Researcher: The target is Doc, the death on curing toxin. Where does the nanobody sit on it?

Target sequence: MELKWTGKALSDLARLHEFLAPVSKPAAARAVQALVKAPTNLLTHPRIGEQLFQFEPREVRRLLVGQYEVRYEISGEIIYVLRLWHTREAR

Starting nanobody: EVQLVESGGGLVQPGRSLTLSCAASGSTSSRSVMGWYRQAPGKQRELVAAIFLKYTIYADSVKGRFTISRDNAKNSIYLQMNSLRPEDTALYYCARFESGGGYKEYWGQGTQVTVSS

Predicted starting complex, target first:
Amino acid sequence: MELKWTGKALSDLARLHEFLAPVSKPAAARAVQALVKAPTNLLTHPRIGEQLFQFEPREVRRLLVGQYEVRYEISGEIIYVLRLWHTREAR
Amino acid sequence: EVQLVESGGGLVQPGRSLTLSCAASGSTSSRSVMGWYRQAPGKQRELVAAIFLKYTIYADSVKGRFTISRDNAKNSIYLQMNSLRPEDTALYYCARFESGGGYKEYWGQGTQVTVSS
């Protein structure tokens, strides 16, 4: 299994940091650190996230990381990090 | 408009080193992530390394060998590539991803790195 970050997911890190930092810089730092680290757990447990069946035939799943959601896709031996959101964000 | 210009590619022997540079002109938004992607013939473009503030992300295949860095004063990022292997052969692209005012992505034209005897 390989982990690949999309540009959109990378930009989501910056967006989430920007929304949090004015309120709490320590919370923004913790969020980014958690969101960078959490997808690495998918390399050993790729299907731990809840499947989003509306994306079939693509295998798209959501992983909850504290107050955040990681949307990812499994395609062959590759896991794509697609998007990151706060769980209370509109999508 | 942001423009990205890569440099530093070339032909090198296995085990040697190269430094790639990418200069960005235009916006200096703190809402941006910059990074290096690569594409080998017949393969999909893949992230090599990204940098956002003090945070870095590396592809597993390059961890311990490649280092991304940023010089904010020069609006530039660098990729130090050590212990190069033939499988590192690819067209290397600088990329910038912005989220302020909607999602935007910018790409350079690429610089070729060839690792061969």

Modeller: On a mostly helical surface, spanning Doc's Gly7 to Glu18 and Ala29 to Val36, plus Trp5 on a strand. All structures and binding effects here are computed, not measured.

Researcher: Each variant is built on the reference, the best nanobody so far, and compared with it. What does Tyr55 to Phe do, numbering sequentially along each chain?

Modeller: Predicted affinity increases, making this the reference. Both rings lie against Doc's Ala29, Val32 and Gln33, and the binder's Phe52 now reaches Val32 too, although two framework hydrogen bonds disappear. Shedding the hydroxyl may suit this largely nonpolar patch.

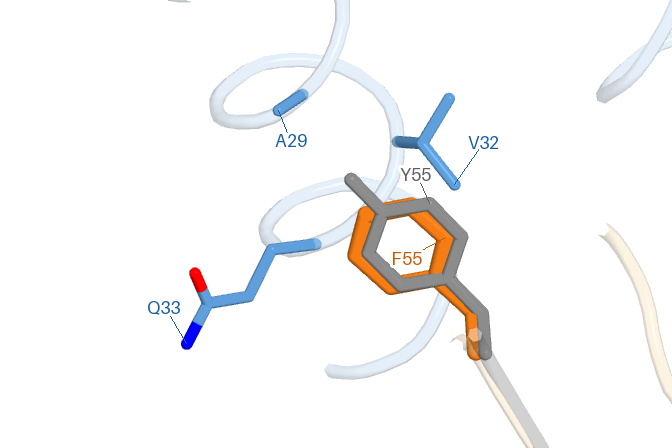
Tyr55 to Phe beside Doc's Ala29, Val32 and Gln33, with the old side chain gray, the new orange and target residues blue. Only one of the repeated predictions is pictured each time, with dashes for its possible hydrogen bonds; only those that persist from model to model count as bonds in the text.

Researcher: Val33 to Ile, Phe55 to Tyr and Glu98 to Asp?

Modeller: The prediction is about level, so the reference stays. Ile33 keeps valine's contact with Doc's Leu10, either acid at 98 only grazes Doc's Ser11, and Tyr55 trades Doc's Gln33 for His17.

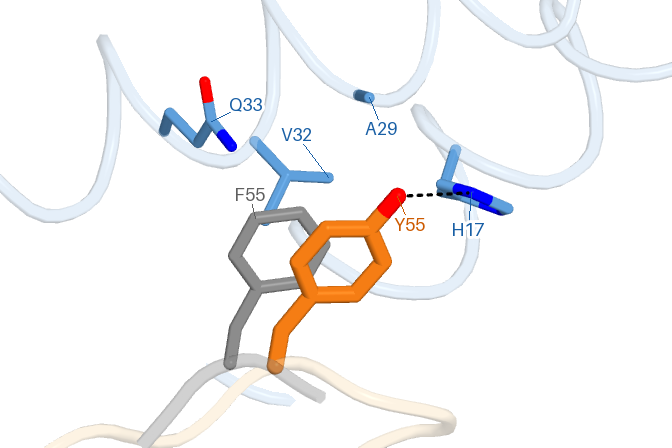
Phe55 to Tyr beside Doc's His17, Ala29, Val32 and Gln33.

Researcher: Ser30 to Arg, Arg31 to Ser and Ser99 to Gly?

Modeller: A predicted gain, and all three carry forward. The salt bridge to Doc's Glu18 moves along CDR1 from position 31 to 30, while Gly99 gives up serine's packing and its hydrogen bond to Doc's Arg15 backbone. No single swap can take the credit.

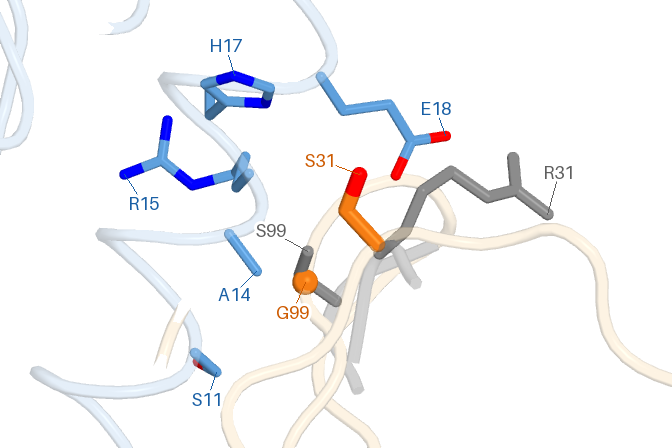
Ser99 to Gly and Arg31 to Ser near Doc's Ser11, Arg15 and Glu18.

Researcher: What about Arg30 to Ser, Phe52 to Leu and Phe55 to Tyr?

Modeller: That variant comes out behind in the prediction. The bridge to Doc's Glu18 goes, and Leu52 lacks the ring's contacts with Doc's Ala14 and His17. New hydrogen bonds, from Tyr55 to Doc's Ala29 backbone and Ser31 to Doc's His17, apparently don't compensate.

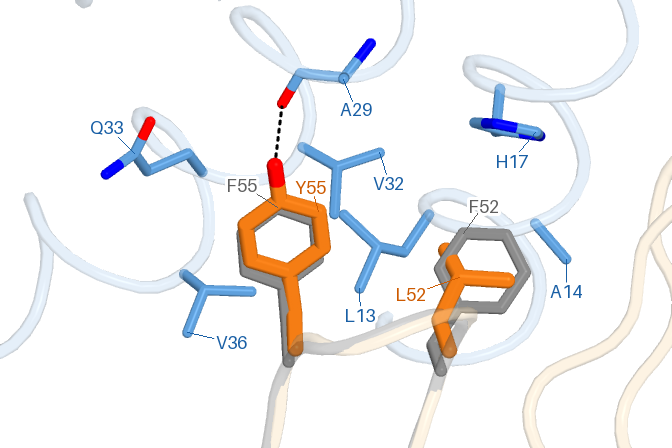
Phe52 to Leu and Phe55 to Tyr near Doc's Leu13, His17, Ala29 and Val32.

Researcher: Ile57 to Ser, Gly99 to Gln and Gly100 to Glu?

Modeller: Predicted affinity decreases sharply. Gln99 gains hydrogen bonds to Doc's Ser11, Asp12 and Arg15, but Glu100 finds no lasting partner, and Ser57 abandons Doc's Trp5 and Val36. Uncovering that hydrophobic pair is a plausible cause, though it isn't isolated.

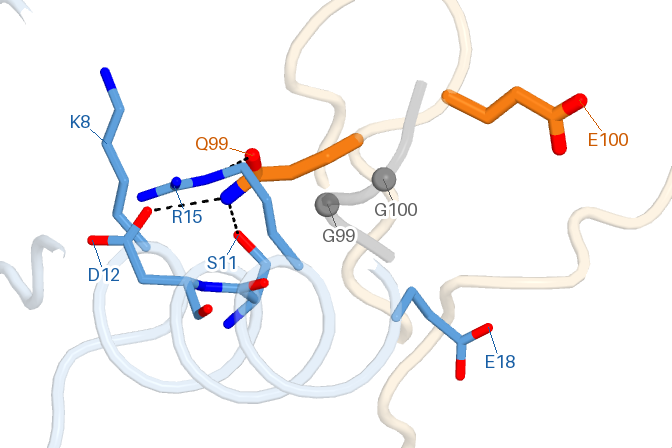
Gly99 to Gln and Gly100 to Glu near Doc's Ser11, Asp12 and Arg15.

Researcher: Tyr103 to Thr, in CDR3?

Modeller: It is expected to hurt. The tyrosine lies across Doc's Gly7, Lys8 and Ser11, whereas threonine just brushes the latter two. Glycine leaves a flat spot on a helix, which a broad ring probably covers better.

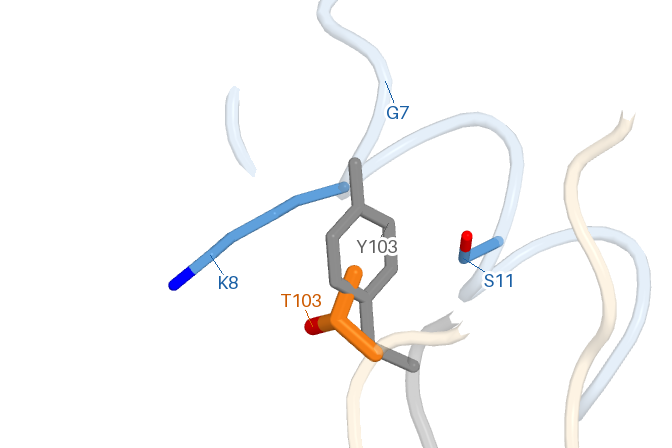
Tyr103 to Thr beside Doc's Gly7, Lys8 and Ser11.

Researcher: And Tyr103 to Glu?

Modeller: Also a predicted loss. Glutamate could in principle pair with Doc's Lys8, but it makes no persistent contact, and the ring's packing is gone.

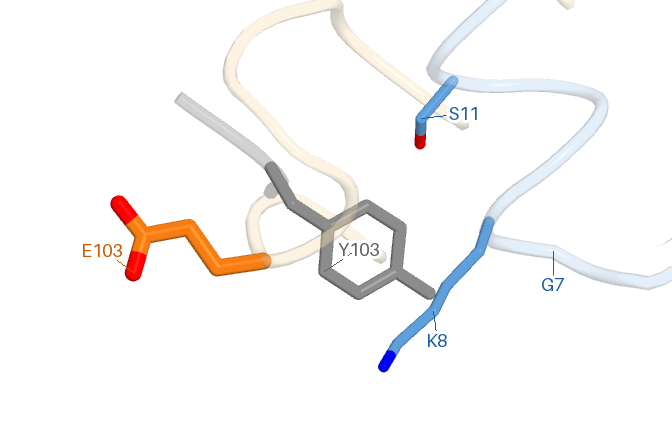
Tyr103 to Glu beside Doc's Gly7, Lys8 and Ser11.

Researcher: Gly100 to Ala?

Modeller: Predicted affinity hardly moves, and glycine stays. The added methyl meets Doc's Glu18, while the binder's Arg30 loses its salt bridge there, perhaps an even trade.

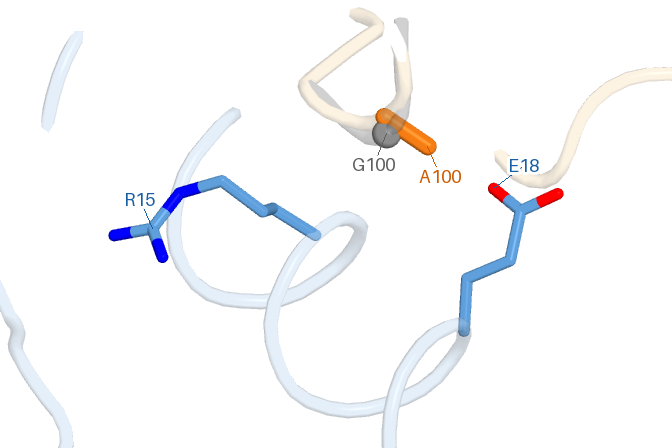
Gly100 to Ala near Doc's Arg15 and Glu18.

Researcher: Arg30 to Ser, Phe52 to Leu and Leu53 to Gln?

Modeller: Roughly a computed tie, leaving the reference in place. The bridge to Doc's Glu18 and position 52's contact with Doc's Ala14 are lost. Gln53 rests against Doc's His17 as leucine did, and the binder's Ser31 adds a hydrogen bond to that histidine.

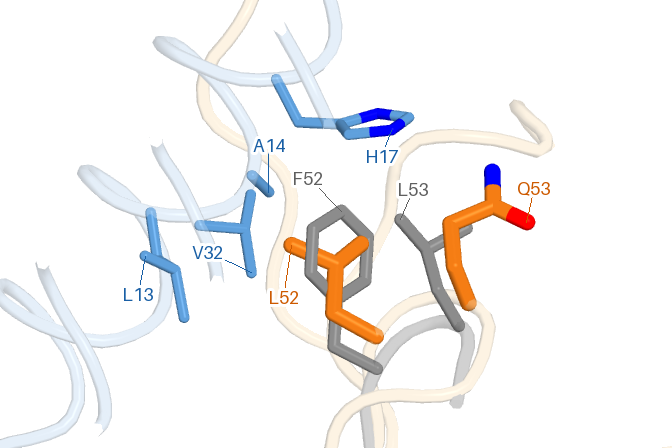
Phe52 to Leu and Leu53 to Gln near Doc's Leu13, Ala14, His17 and Val32.

Researcher: How does Gly99 to Trp fare?

Modeller: It is computed to be unfavorable. Where glycine made only glancing contact, tryptophan presses against Doc's Ala14, Arg15 and Glu18. The binder's Arg30 loses its salt bridge, however, which suggests the bulky ring crowds this area.

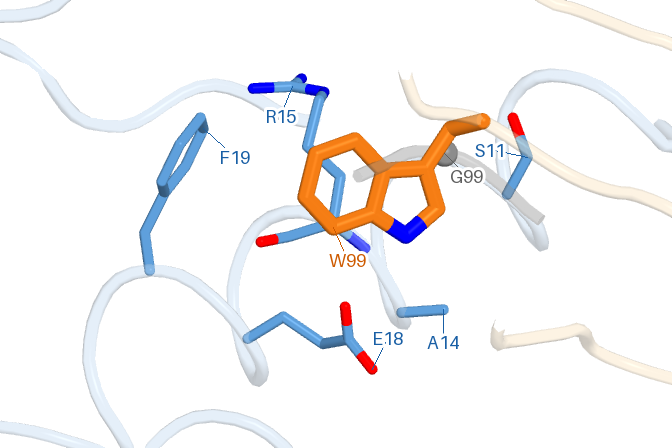
Gly99 to Trp near Doc's Ala14, Arg15 and Glu18.

Researcher: Phe52 to Trp, in CDR2?

Modeller: A large predicted loss. Tryptophan keeps Doc's Leu13, Ala14 and Val32 but loses His17. The binder's Phe55 and Phe97 also part from Doc's Gln33 and Ser11, respectively, so the larger ring may shift the surrounding fit.

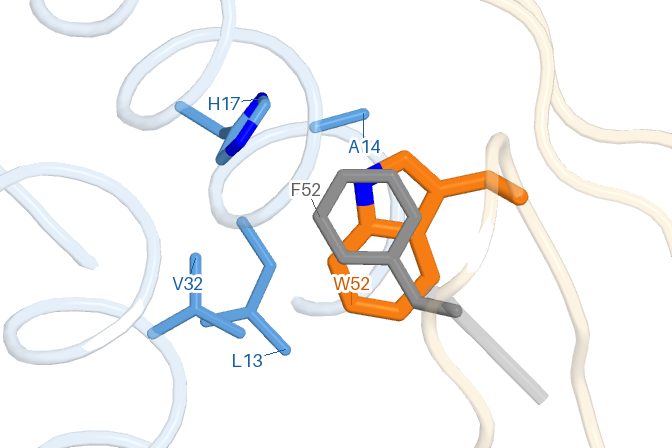
Phe52 to Trp beside Doc's Leu13, Ala14, His17 and Val32.

Researcher: Leu53 to Gly?

Modeller: This comes out far behind in the prediction. Doc's His17 loses contact with binder positions 53 and 52, and Arg30's bridge to Doc's Glu18 breaks. Glycine removes the packing surface and may also loosen the loop.

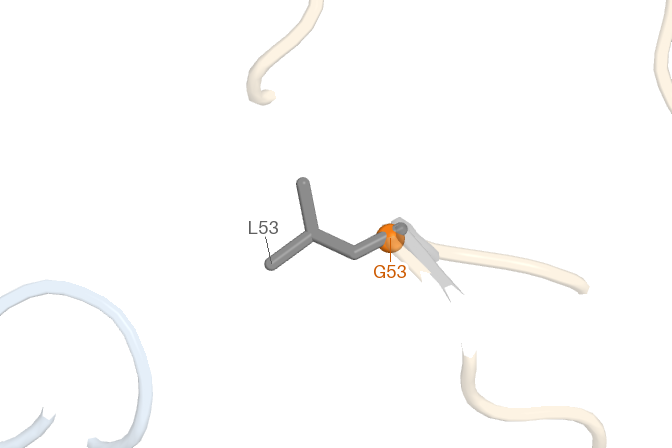
Leu53 to Gly, with the old binder laid onto the new pose.

Researcher: Ser31 to Tyr, Phe55 to Thr and Thr56 to Tyr?

Modeller: Together they are predicted to be about neutral, and none is kept. Tyr31 settles against Doc's His17 and Glu18, Thr55 keeps Doc's Val32 while exchanging Gln33 for Val36, and position 56 still only skims that Val36. Opposing effects could be cancelling.

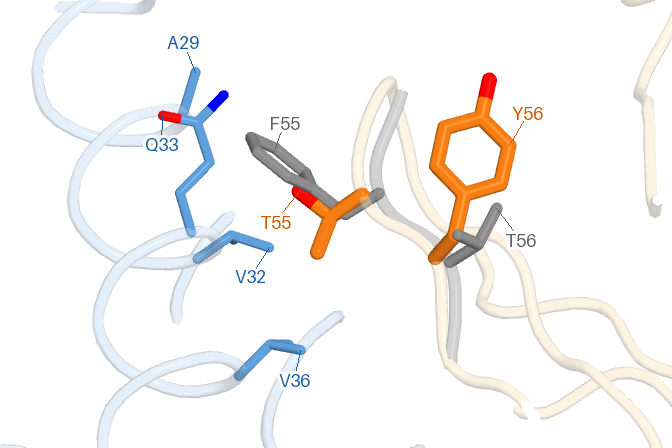
Phe55 to Thr and Thr56 to Tyr near Doc's Val32, Gln33 and Val36.

Researcher: Ser32 to Ala?

Modeller: There is no appreciable change in predicted affinity, so serine remains. Either small side chain scarcely reaches Doc's Ala14, suggesting the hydroxyl contributes little.

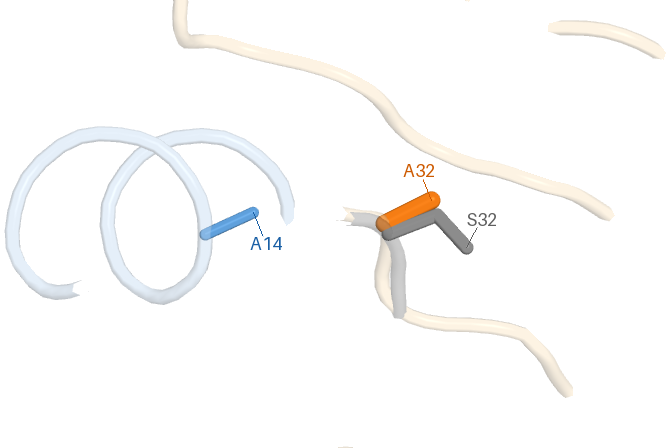
Ser32 to Ala near Doc's Ala14.

Researcher: Phe52 to Leu by itself?

Modeller: That is expected to help, and it becomes the reference. Leucine keeps Doc's Leu13 and Val32 and releases Ala14 and His17. The binder's Ser31 now packs against and hydrogen-bonds to that histidine, and its backbone bonds to Doc's Glu18. A smaller hydrophobic residue may let CDR1 settle closer. The earlier Leu52 variants both lacked Arg30, but each had another swap too, so the missing bridge is only a suspect there.

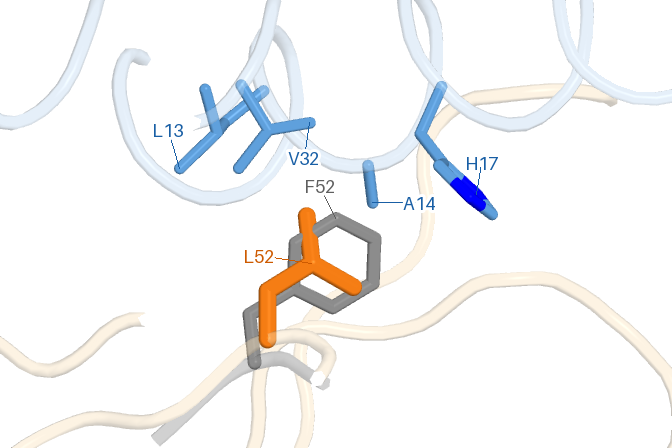
Phe52 to Leu beside Doc's Leu13, Ala14, His17 and Val32.

Researcher: Ser29 to Phe, Ser32 to Ala and Gly100 to Lys?

Modeller: Predicted affinity decreases. Position 29 still has no stable partner, and 32 stays marginal. Lys100 leans on Doc's Glu18, while the binder's Arg30 stops packing there and Ser31 stops packing against Doc's His17. Lysine may be competing with CDR1 for space, though the swaps can't be separated.

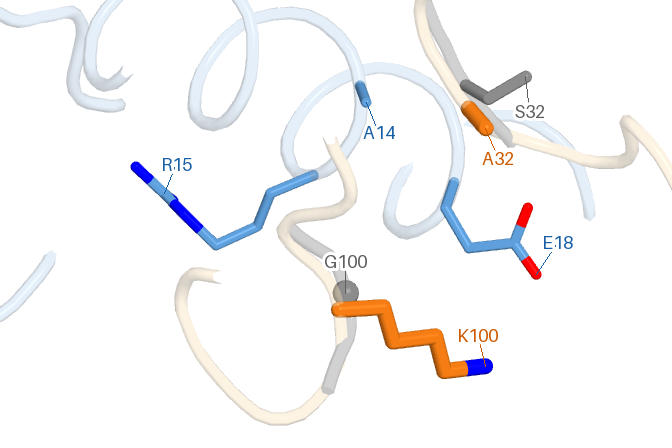
Gly100 to Lys and Ser32 to Ala near Doc's Ala14, Arg15 and Glu18.

Researcher: Which design is best overall?

Modeller: The one carrying Ser30 to Arg, Arg31 to Ser, Phe52 to Leu, Tyr55 to Phe and Ser99 to Gly. It comes out far ahead of the start in the prediction, with a confidently modelled interface.

Final nanobody: EVQLVESGGGLVQPGRSLTLSCAASGSTSRSSVMGWYRQAPGKQRELVAAILLKFTIYADSVKGRFTISRDNAKNSIYLQMNSLRPEDTALYYCARFEGGGGYKEYWGQGTQVTVSS

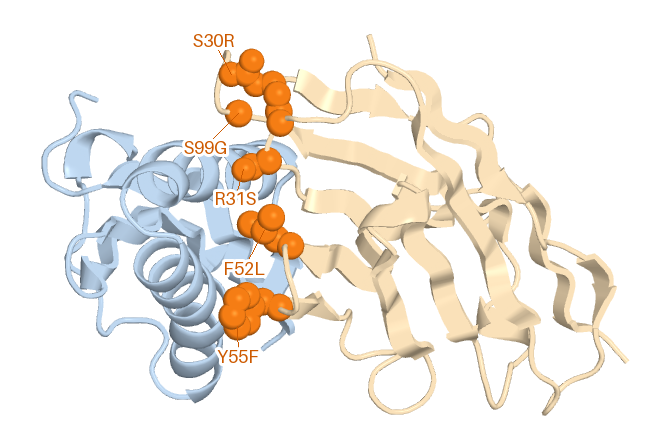
The final complex, with Doc pale blue, the nanobody pale orange and side chains that differ from the start as orange spheres.

Researcher: So what does Doc want from a binder?

Modeller: The predictions favor a hydrophobic CDR2: a medium-sized Leu52 against Doc's Leu13 and Val32, a side chain at 53 long enough to reach Doc's His17, Phe55 over Doc's Ala29, Val32 and Gln33, and probably Ile57 on Doc's Trp5 and Val36. Positions 53 and 55 accept some polar replacements in combined swaps.

In CDR1, they favor Arg30 and Ser31 as polar partners for Doc's Glu18 and His17. The binder's Val33 and Phe97 cover Doc's Leu10, and the aromatic Tyr103 covers Doc's Gly7, Lys8 and Ser11.

They disfavor tryptophan at binder positions 52 or 99, glycine at 53, threonine or glutamate at 103 and, less certainly, long charged side chains at 100. Added contacts around Doc's Glu18 bring no predicted gain when they displace those of Arg30.